Our target is a PAS/PAC sensor hybrid histidine kinase from a Nitrospirota bacterium.

Here is the target sequence: MKKILIVDDDDTIRDVLSYALSEFGYKTFKANNGVKALEALELNPDIEIVILDLRMPVMSGQELCPRLKKLKPSLKVIVSSAFVDEITLKELHDIGVRCILRKPYPLELLNDIITDLSRCQEI

And here is the starting minibinder: MSSSSSSKRRAVVALFKAIKKALKRYGKKLVKEKKEEEDEEEVKREVRAILFTLLQILDQILEFILSIIDQ

This is the structural model for those sequences.
């Protein structure tokens, strides 16, 4: 059973996504900001995948990703964003984030990517 | 001018959060109305998929509006 951390400051979409992924058979963890995401990974070091929203007020996704990877270098990061410009895309690629999903995307696509992260090629 | 733009951003963000919560409540209501039927699990999955898509579209619209405010 894959363990997935969902990081999004919006309670509504975080809850809906968490429930949907649980229905696919994953164990989910939730964090409403970057500090809480780091704490969750420390408490649950067997979390394999993080789904991360870039728009967060306390700590940006660009700031969070390197810190998560430092704690767990094998951690797989999927970025979920309504908007990604070329500068942000380059920043994410430079820190090793390969999976960037532009909203809106269907749940089935997310599940396919969770199953096989090599399908998420944004370069 | 920066203060005015910040006030507009906060107001729009708050509005969209309220809309998202209303959509979630409506989705729960639809599932509850079908709770006793043999297709309850299928209805749950369908409602959730639609809700997730709508919430994401709202995020896309919000980002567009914020980009206009920031101009």

Every structure and binding outcome here is a computed prediction, with no experiment behind it.

We begin with F52H, in the binder's second helix. This variant is predicted to bind far less tightly than the baseline, our best design so far. F52 lies against the target's I13, V16, L17, Y105 and L107, and with histidine no reliable bound arrangement emerges. A smaller, more polar ring probably suits that greasy patch poorly, so we keep phenylalanine.

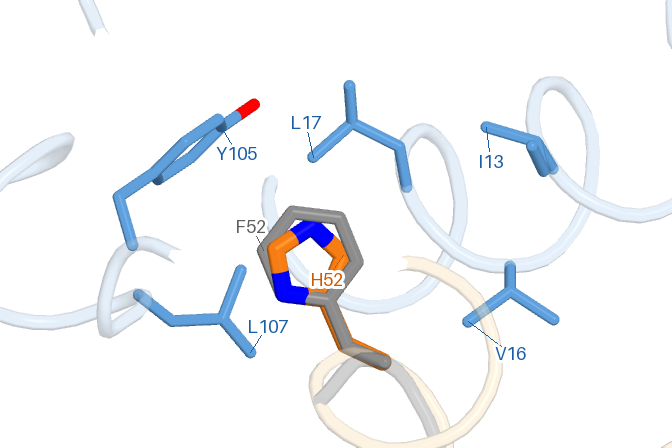
F52H is shown with the old side chain gray, the new one orange, and the target's I13, V16, L17, Y105 and L107 blue. Dashes in these pictures mark polar contacts in a single prediction; a bond that most other predictions lack is treated as absent in the text.

R9L/K17E, in the first helix, is predicted to be unfavorable for binding. The binder's R9 sits near the target's R55, another positive charge, while K17 has no lasting target contact. Removing a repulsion sounds helpful, yet the variant cannot be placed on the target with confidence. The contacts don't explain why, and neither mutation is kept.

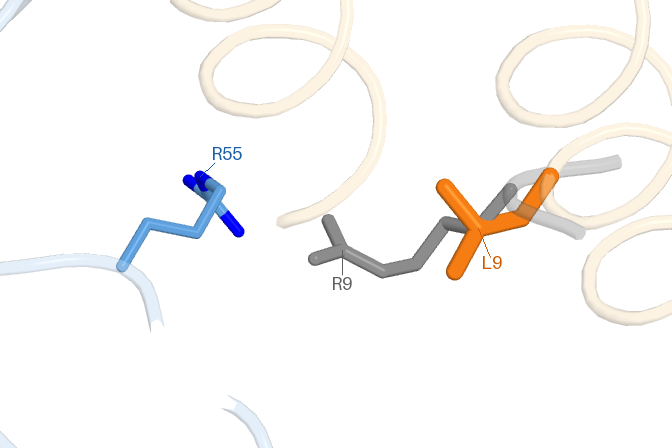
R9L appears near the target's R55, with the variant laid onto the earlier design's pose.

If the binder takes on Q56E, in the second helix, its engagement with the target is expected to be severely impaired. Q56 rests against the target's K103, P104 and Y105 and hydrogen bonds to the Y105 backbone. Glutamate yields no convincing complex. It has nearly the same shape, so the likely problem is a charge in a partly buried spot.

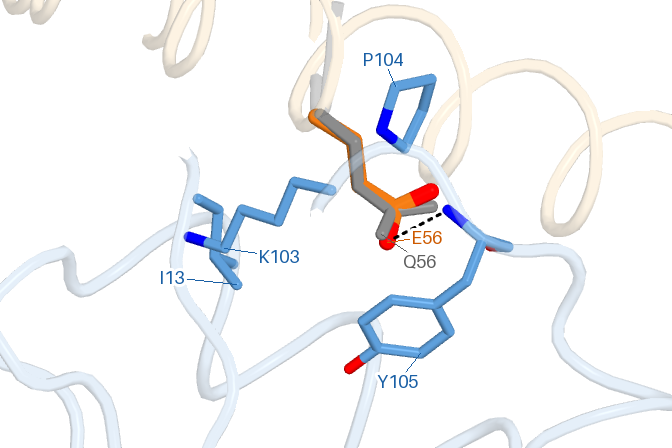
Q56E is shown with the target's I13, K103, P104 and Y105.

At the same position, Q56L leaves predicted affinity about where it is. Leucine gives up the hydrogen bond but still meets the target's K103, P104 and Y105. Among other shifts, the binder's A49 gains the target's L107, while its R48 loses the target's A20. Nonpolar packing can apparently stand in for that bond. The baseline stays unchanged.

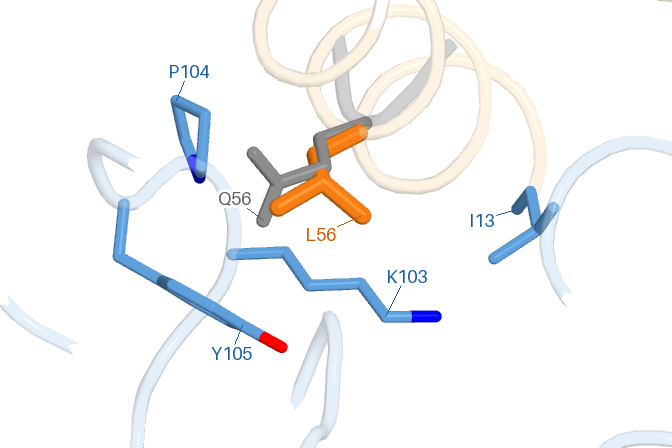
Q56L is shown with the target's I13, K103, P104 and Y105.

Back in the first helix, R9Y/K21P seems to hurt modelled binding. Tyrosine removes the like charge near the target's R55, and proline replaces a lysine that only grazes the target's T12. No dependable binding mode emerges. Proline may disrupt the helix, but both variants that replace R9 fare worse, so we cannot blame proline alone.

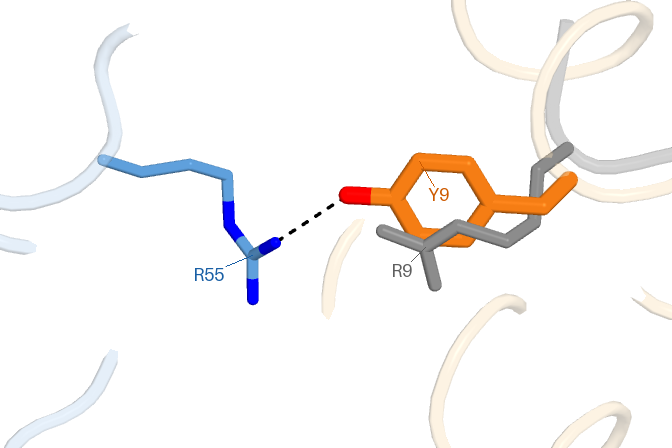
R9Y appears beside the target's R55.

My reading of the prediction for Q56W is that it greatly weakens binding. Where glutamine fits against the target's K103, P104 and Y105, tryptophan leaves the binder without a clear placement. Since leucine is tolerated here, I suspect that the large, rigid ring simply needs too much room.

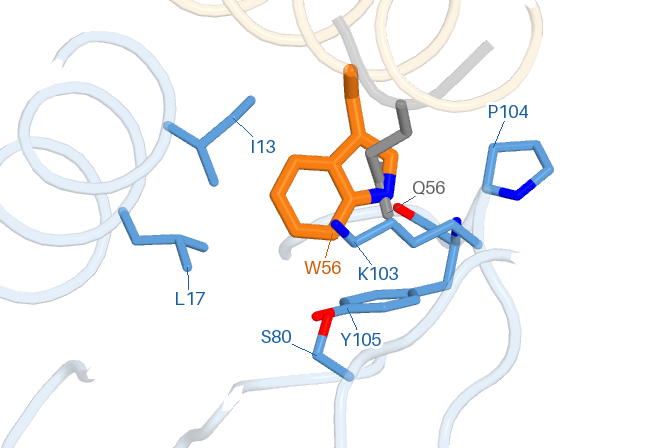
Q56W is shown among the target's I13, L17, S80, K103, P104 and Y105.

The Q56M/D59W variant is predicted to bind much less tightly than the baseline. It removes both the hydrogen bond to the target's Y105 and, one helical turn along, the salt bridge from D59 to the target's K103. We get no trustworthy complex. Trading that bridge for a bulky ring could be the cost, though neither mutation is tested alone.

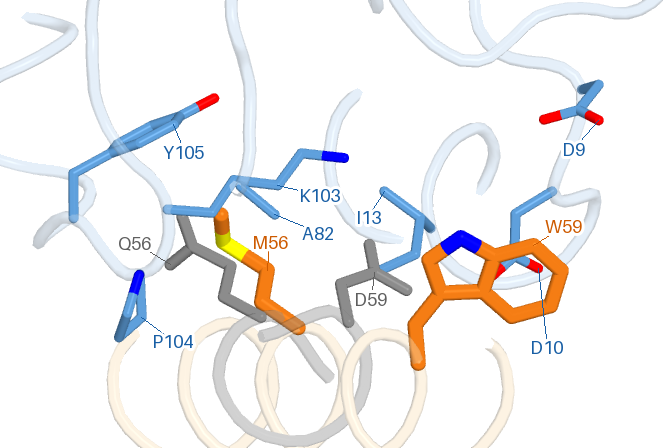
Q56M/D59W is shown with the target's D9, D10, I13, A82, K103, P104 and Y105.

L66Q, late in the second helix, is computed to be strongly unfavorable for binding. L66 makes no consistent contact with the target, yet with glutamine the binder's position becomes uncertain. Interface contacts don't account for this. Perhaps leucine helps hold the binder's own helices together.

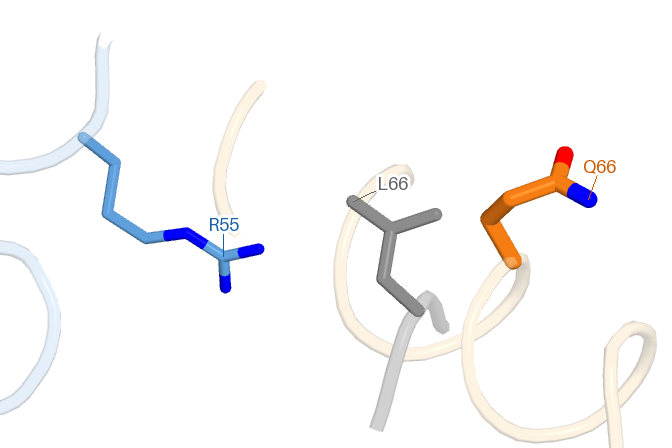
L66Q appears with the target's R55.

With K21L/A49E, one mutation in each helix, engagement is expected to be roughly preserved. Binder position 21 only brushes the target's T12 either way. A49 just reaches the target's L107, whereas E49 lies against it and hydrogen bonds to the backbone of L107 and E108. It also approaches the negative charge of E108, and the binder's R48 loses the target's Y19. Gains and costs may cancel, and the starting design remains our baseline.

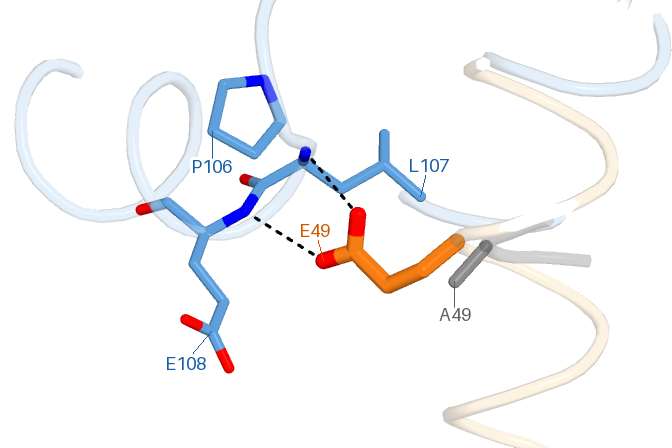
A49E is shown with the target's P106, L107 and E108.

K17A/F52H sharply weakens predicted affinity. The binder's K17 has no regular target contact to lose, but histidine again replaces the ring that covers the hydrophobic patch around the target's L17, and again no reliable complex results. F52H does comparable damage alone, so it is probably sufficient here.

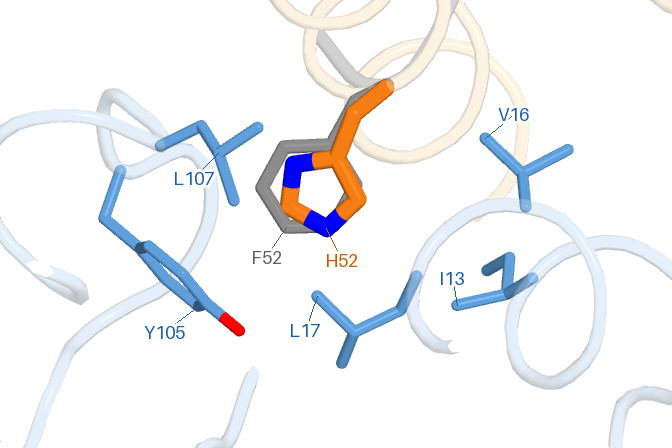
F52H is shown among the target's I13, V16, L17, Y105 and L107.

E37S/Q56L seems to help modelled binding, and it becomes the baseline. L56 retains glutamine's packing against the target's K103, P104 and Y105, without the hydrogen bond. Position 37, in a binder loop, has no stable target contact before or after. Because Q56L alone is about neutral, the gain appears to need E37S, by itself or in combination, but the contacts don't tell us why.

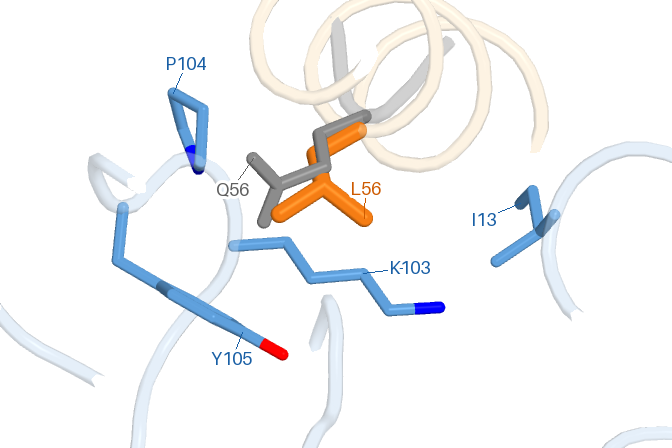
Q56L appears with the target's I13, K103, P104 and Y105.

For M1S/Q60Y, I read the prediction as stronger binding, and both mutations carry forward. The binder's first residue has no lasting target contact in either form. In the baseline, its Q60 only skims the target's A82, K103 and P104. Tyrosine settles against A82 and F83 in a target loop, and the binder's E63 and F64 now meet F83 too. Aromatic packing is a plausible source of the gain, although Q60Y is not isolated.

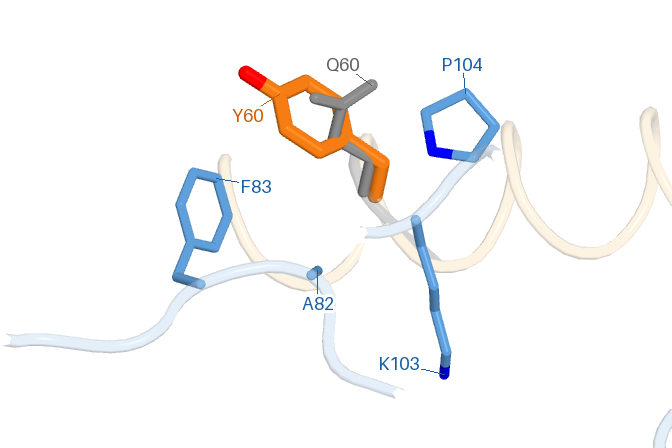
Q60Y is shown with the target's A82, F83, K103 and P104.

The F52Y/D59E variant is predicted to bind less tightly than this new baseline, so we set it aside. Y52 keeps the contacts with the target's L17, Y105 and L107 and adds a hydrogen bond to Y105. E59 keeps the salt bridge to the target's K103 and reaches its I13, which the binder's K20 loses. These contacts don't readily explain the decline. Burying a hydroxyl or pushing a carboxylate toward nonpolar surface might cost more than the new bond returns.

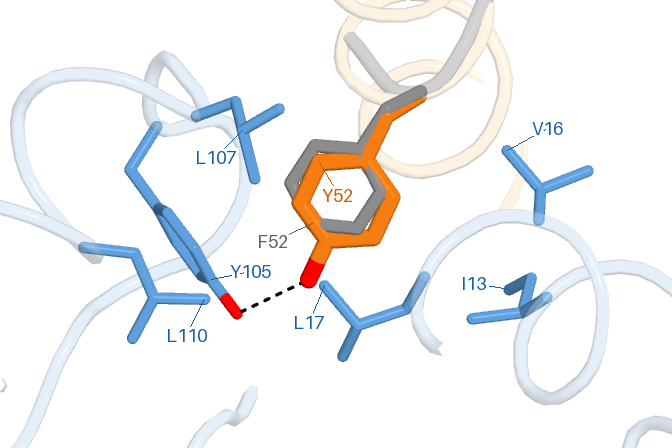
F52Y is shown among the target's I13, V16, L17, Y105, L107 and L110.

R48L/S67M, both in the second helix, is predicted to be favorable for binding and gives us a new baseline. R48 has been forming a salt bridge with the target's E23. Leucine instead lies across the target's Y19, A20 and E23, while the binder's K44 takes over the bridge and its R45 hydrogen bonds to the E23 backbone. M67 reaches the target's F83, where serine has no firm contact. Either mutation could help by covering nonpolar surface.

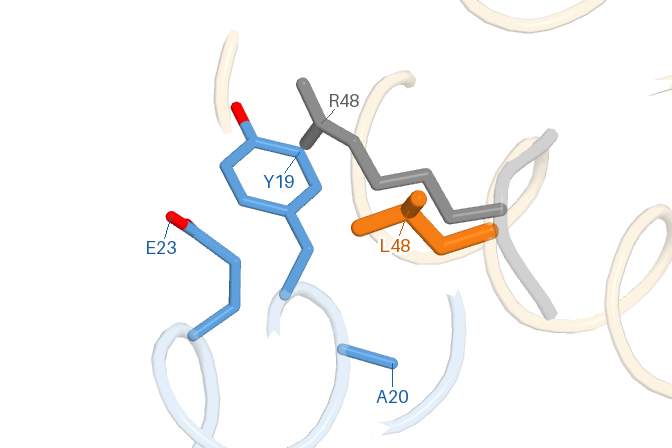
R48L appears with the target's Y19, A20 and E23.

If the binder takes on K28M, in the first helix, its engagement is expected to be enhanced. Lysine here has no steady partner on the target, whereas methionine rests against the target's Y19. With a single mutation, we can assign the credit. A flexible, uncharged side chain probably suits that aromatic ring, and M28 joins the baseline.

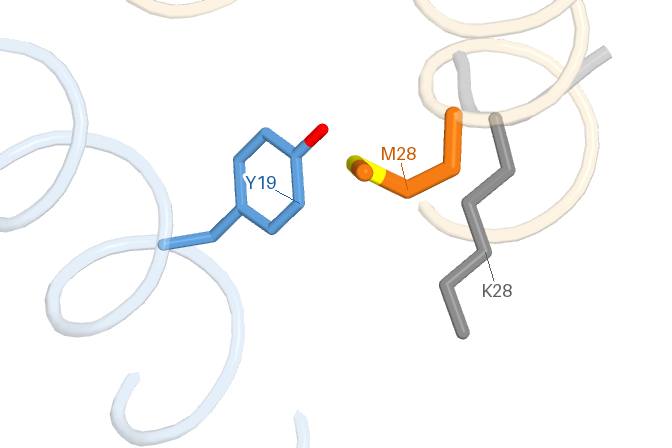
K28M is shown beside the target's Y19.

K20Q/L66Q weakens predicted affinity and is dropped. In the first helix, Q20 still touches the target's T12 but lacks lysine's salt bridge to the target's D10. Q66 makes only glancing contact with the target's R55. The lost bridge may matter, but L66Q alone is very damaging in the starting design, so it could explain this result too.

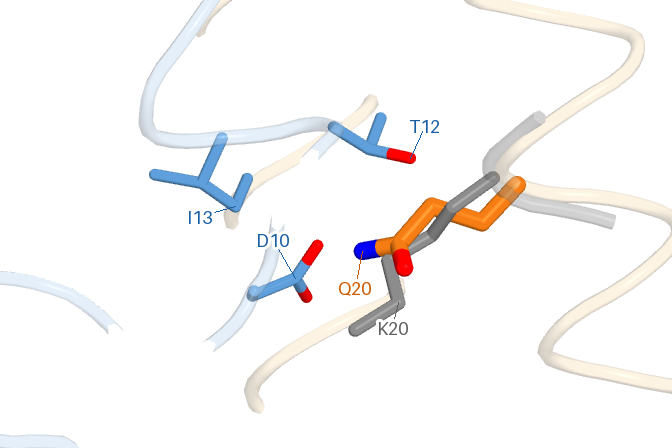
K20Q is shown with the target's D10, T12 and I13.

L23A/I65T seems about neutral for modelled binding. These binder positions, one in each helix, have no persistent target contact before or after. Unlike position 66, they appear to tolerate less hydrophobic side chains. The baseline stays as it is.

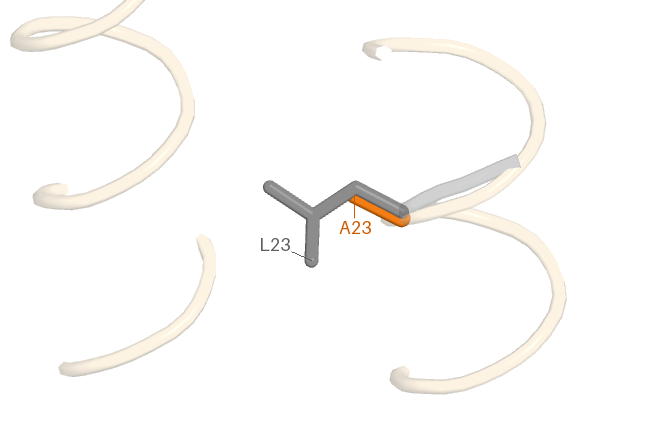
L23A is shown with no target residue close enough to draw.

Going by the prediction, I expect K24I/I57T to weaken binding. In the first helix, I24 keeps lysine's contacts with the target's T12 and V16 but loses the salt bridge to its D15. In the second, I57 leans on the target's P104, which the smaller threonine hardly reaches. The binder's A49 and L55 also lose the target's L107 and T12, respectively. Lost charge pairing, looser packing or both could be responsible, and neither mutation is kept.

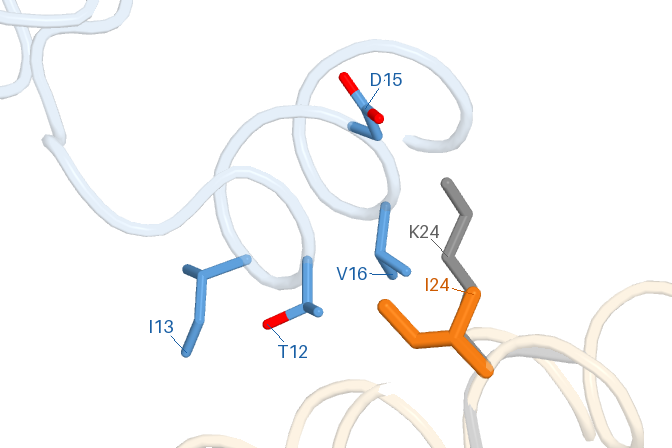
K24I appears with the target's T12, I13, D15 and V16.

The best design overall therefore carries M1S/K28M/E37S/R48L/Q56L/Q60Y/S67M. Its interface is confidently predicted, and its computed binding is far better than that of the starting design.

Here is its sequence: SSSSSSSKRRAVVALFKAIKKALKRYGMKLVKEKKESEDEEEVKREVLAILFTLLLILDYILEFILMIIDQ

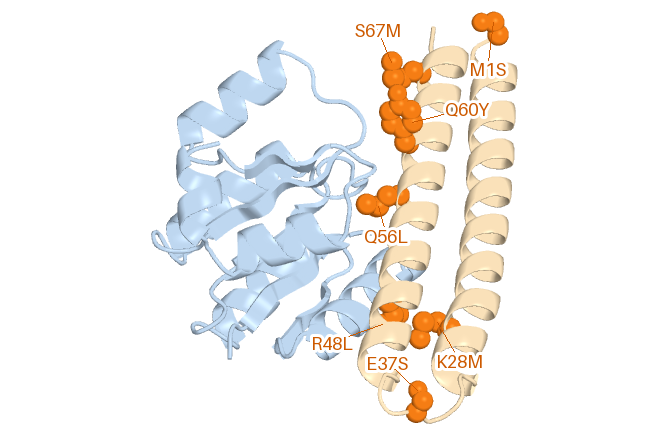
The whole final complex is shown with the target pale blue, the binder pale orange, and side chains that differ from the start as orange spheres.

So what does this target want from a binder? The predictions favor a nonpolar face along the second helix. That means phenylalanine at binder position 52 against the target's L17, Y105 and L107, leucines at 51 and 55 against its V16, and isoleucine at 57 against its P104. Position 56 does best with an uncharged side chain of moderate size, such as leucine or glutamine.

Around that center, the predictions favor covering the target's aromatic rings: Y19 with the binder's M28 and L48, and F83 with the binder's Y60, F64 and M67. Of these, only M28 is tested on its own. The best design also pairs charges, with the binder's K20, K24, K44, D59 and E63 meeting the target's D10, D15, E23, K103 and R55, respectively.

The predictions argue most clearly against histidine at binder position 52, glutamate or tryptophan at 56, and glutamine at 66, even though L66 has no steady hold on the target. More tentatively, because these mutations come in pairs, they disfavor replacing R9, putting proline in the first helix, adding a hydroxyl at 52, shrinking I57, and altering the salt-bridging side chains at 20, 24 and 59.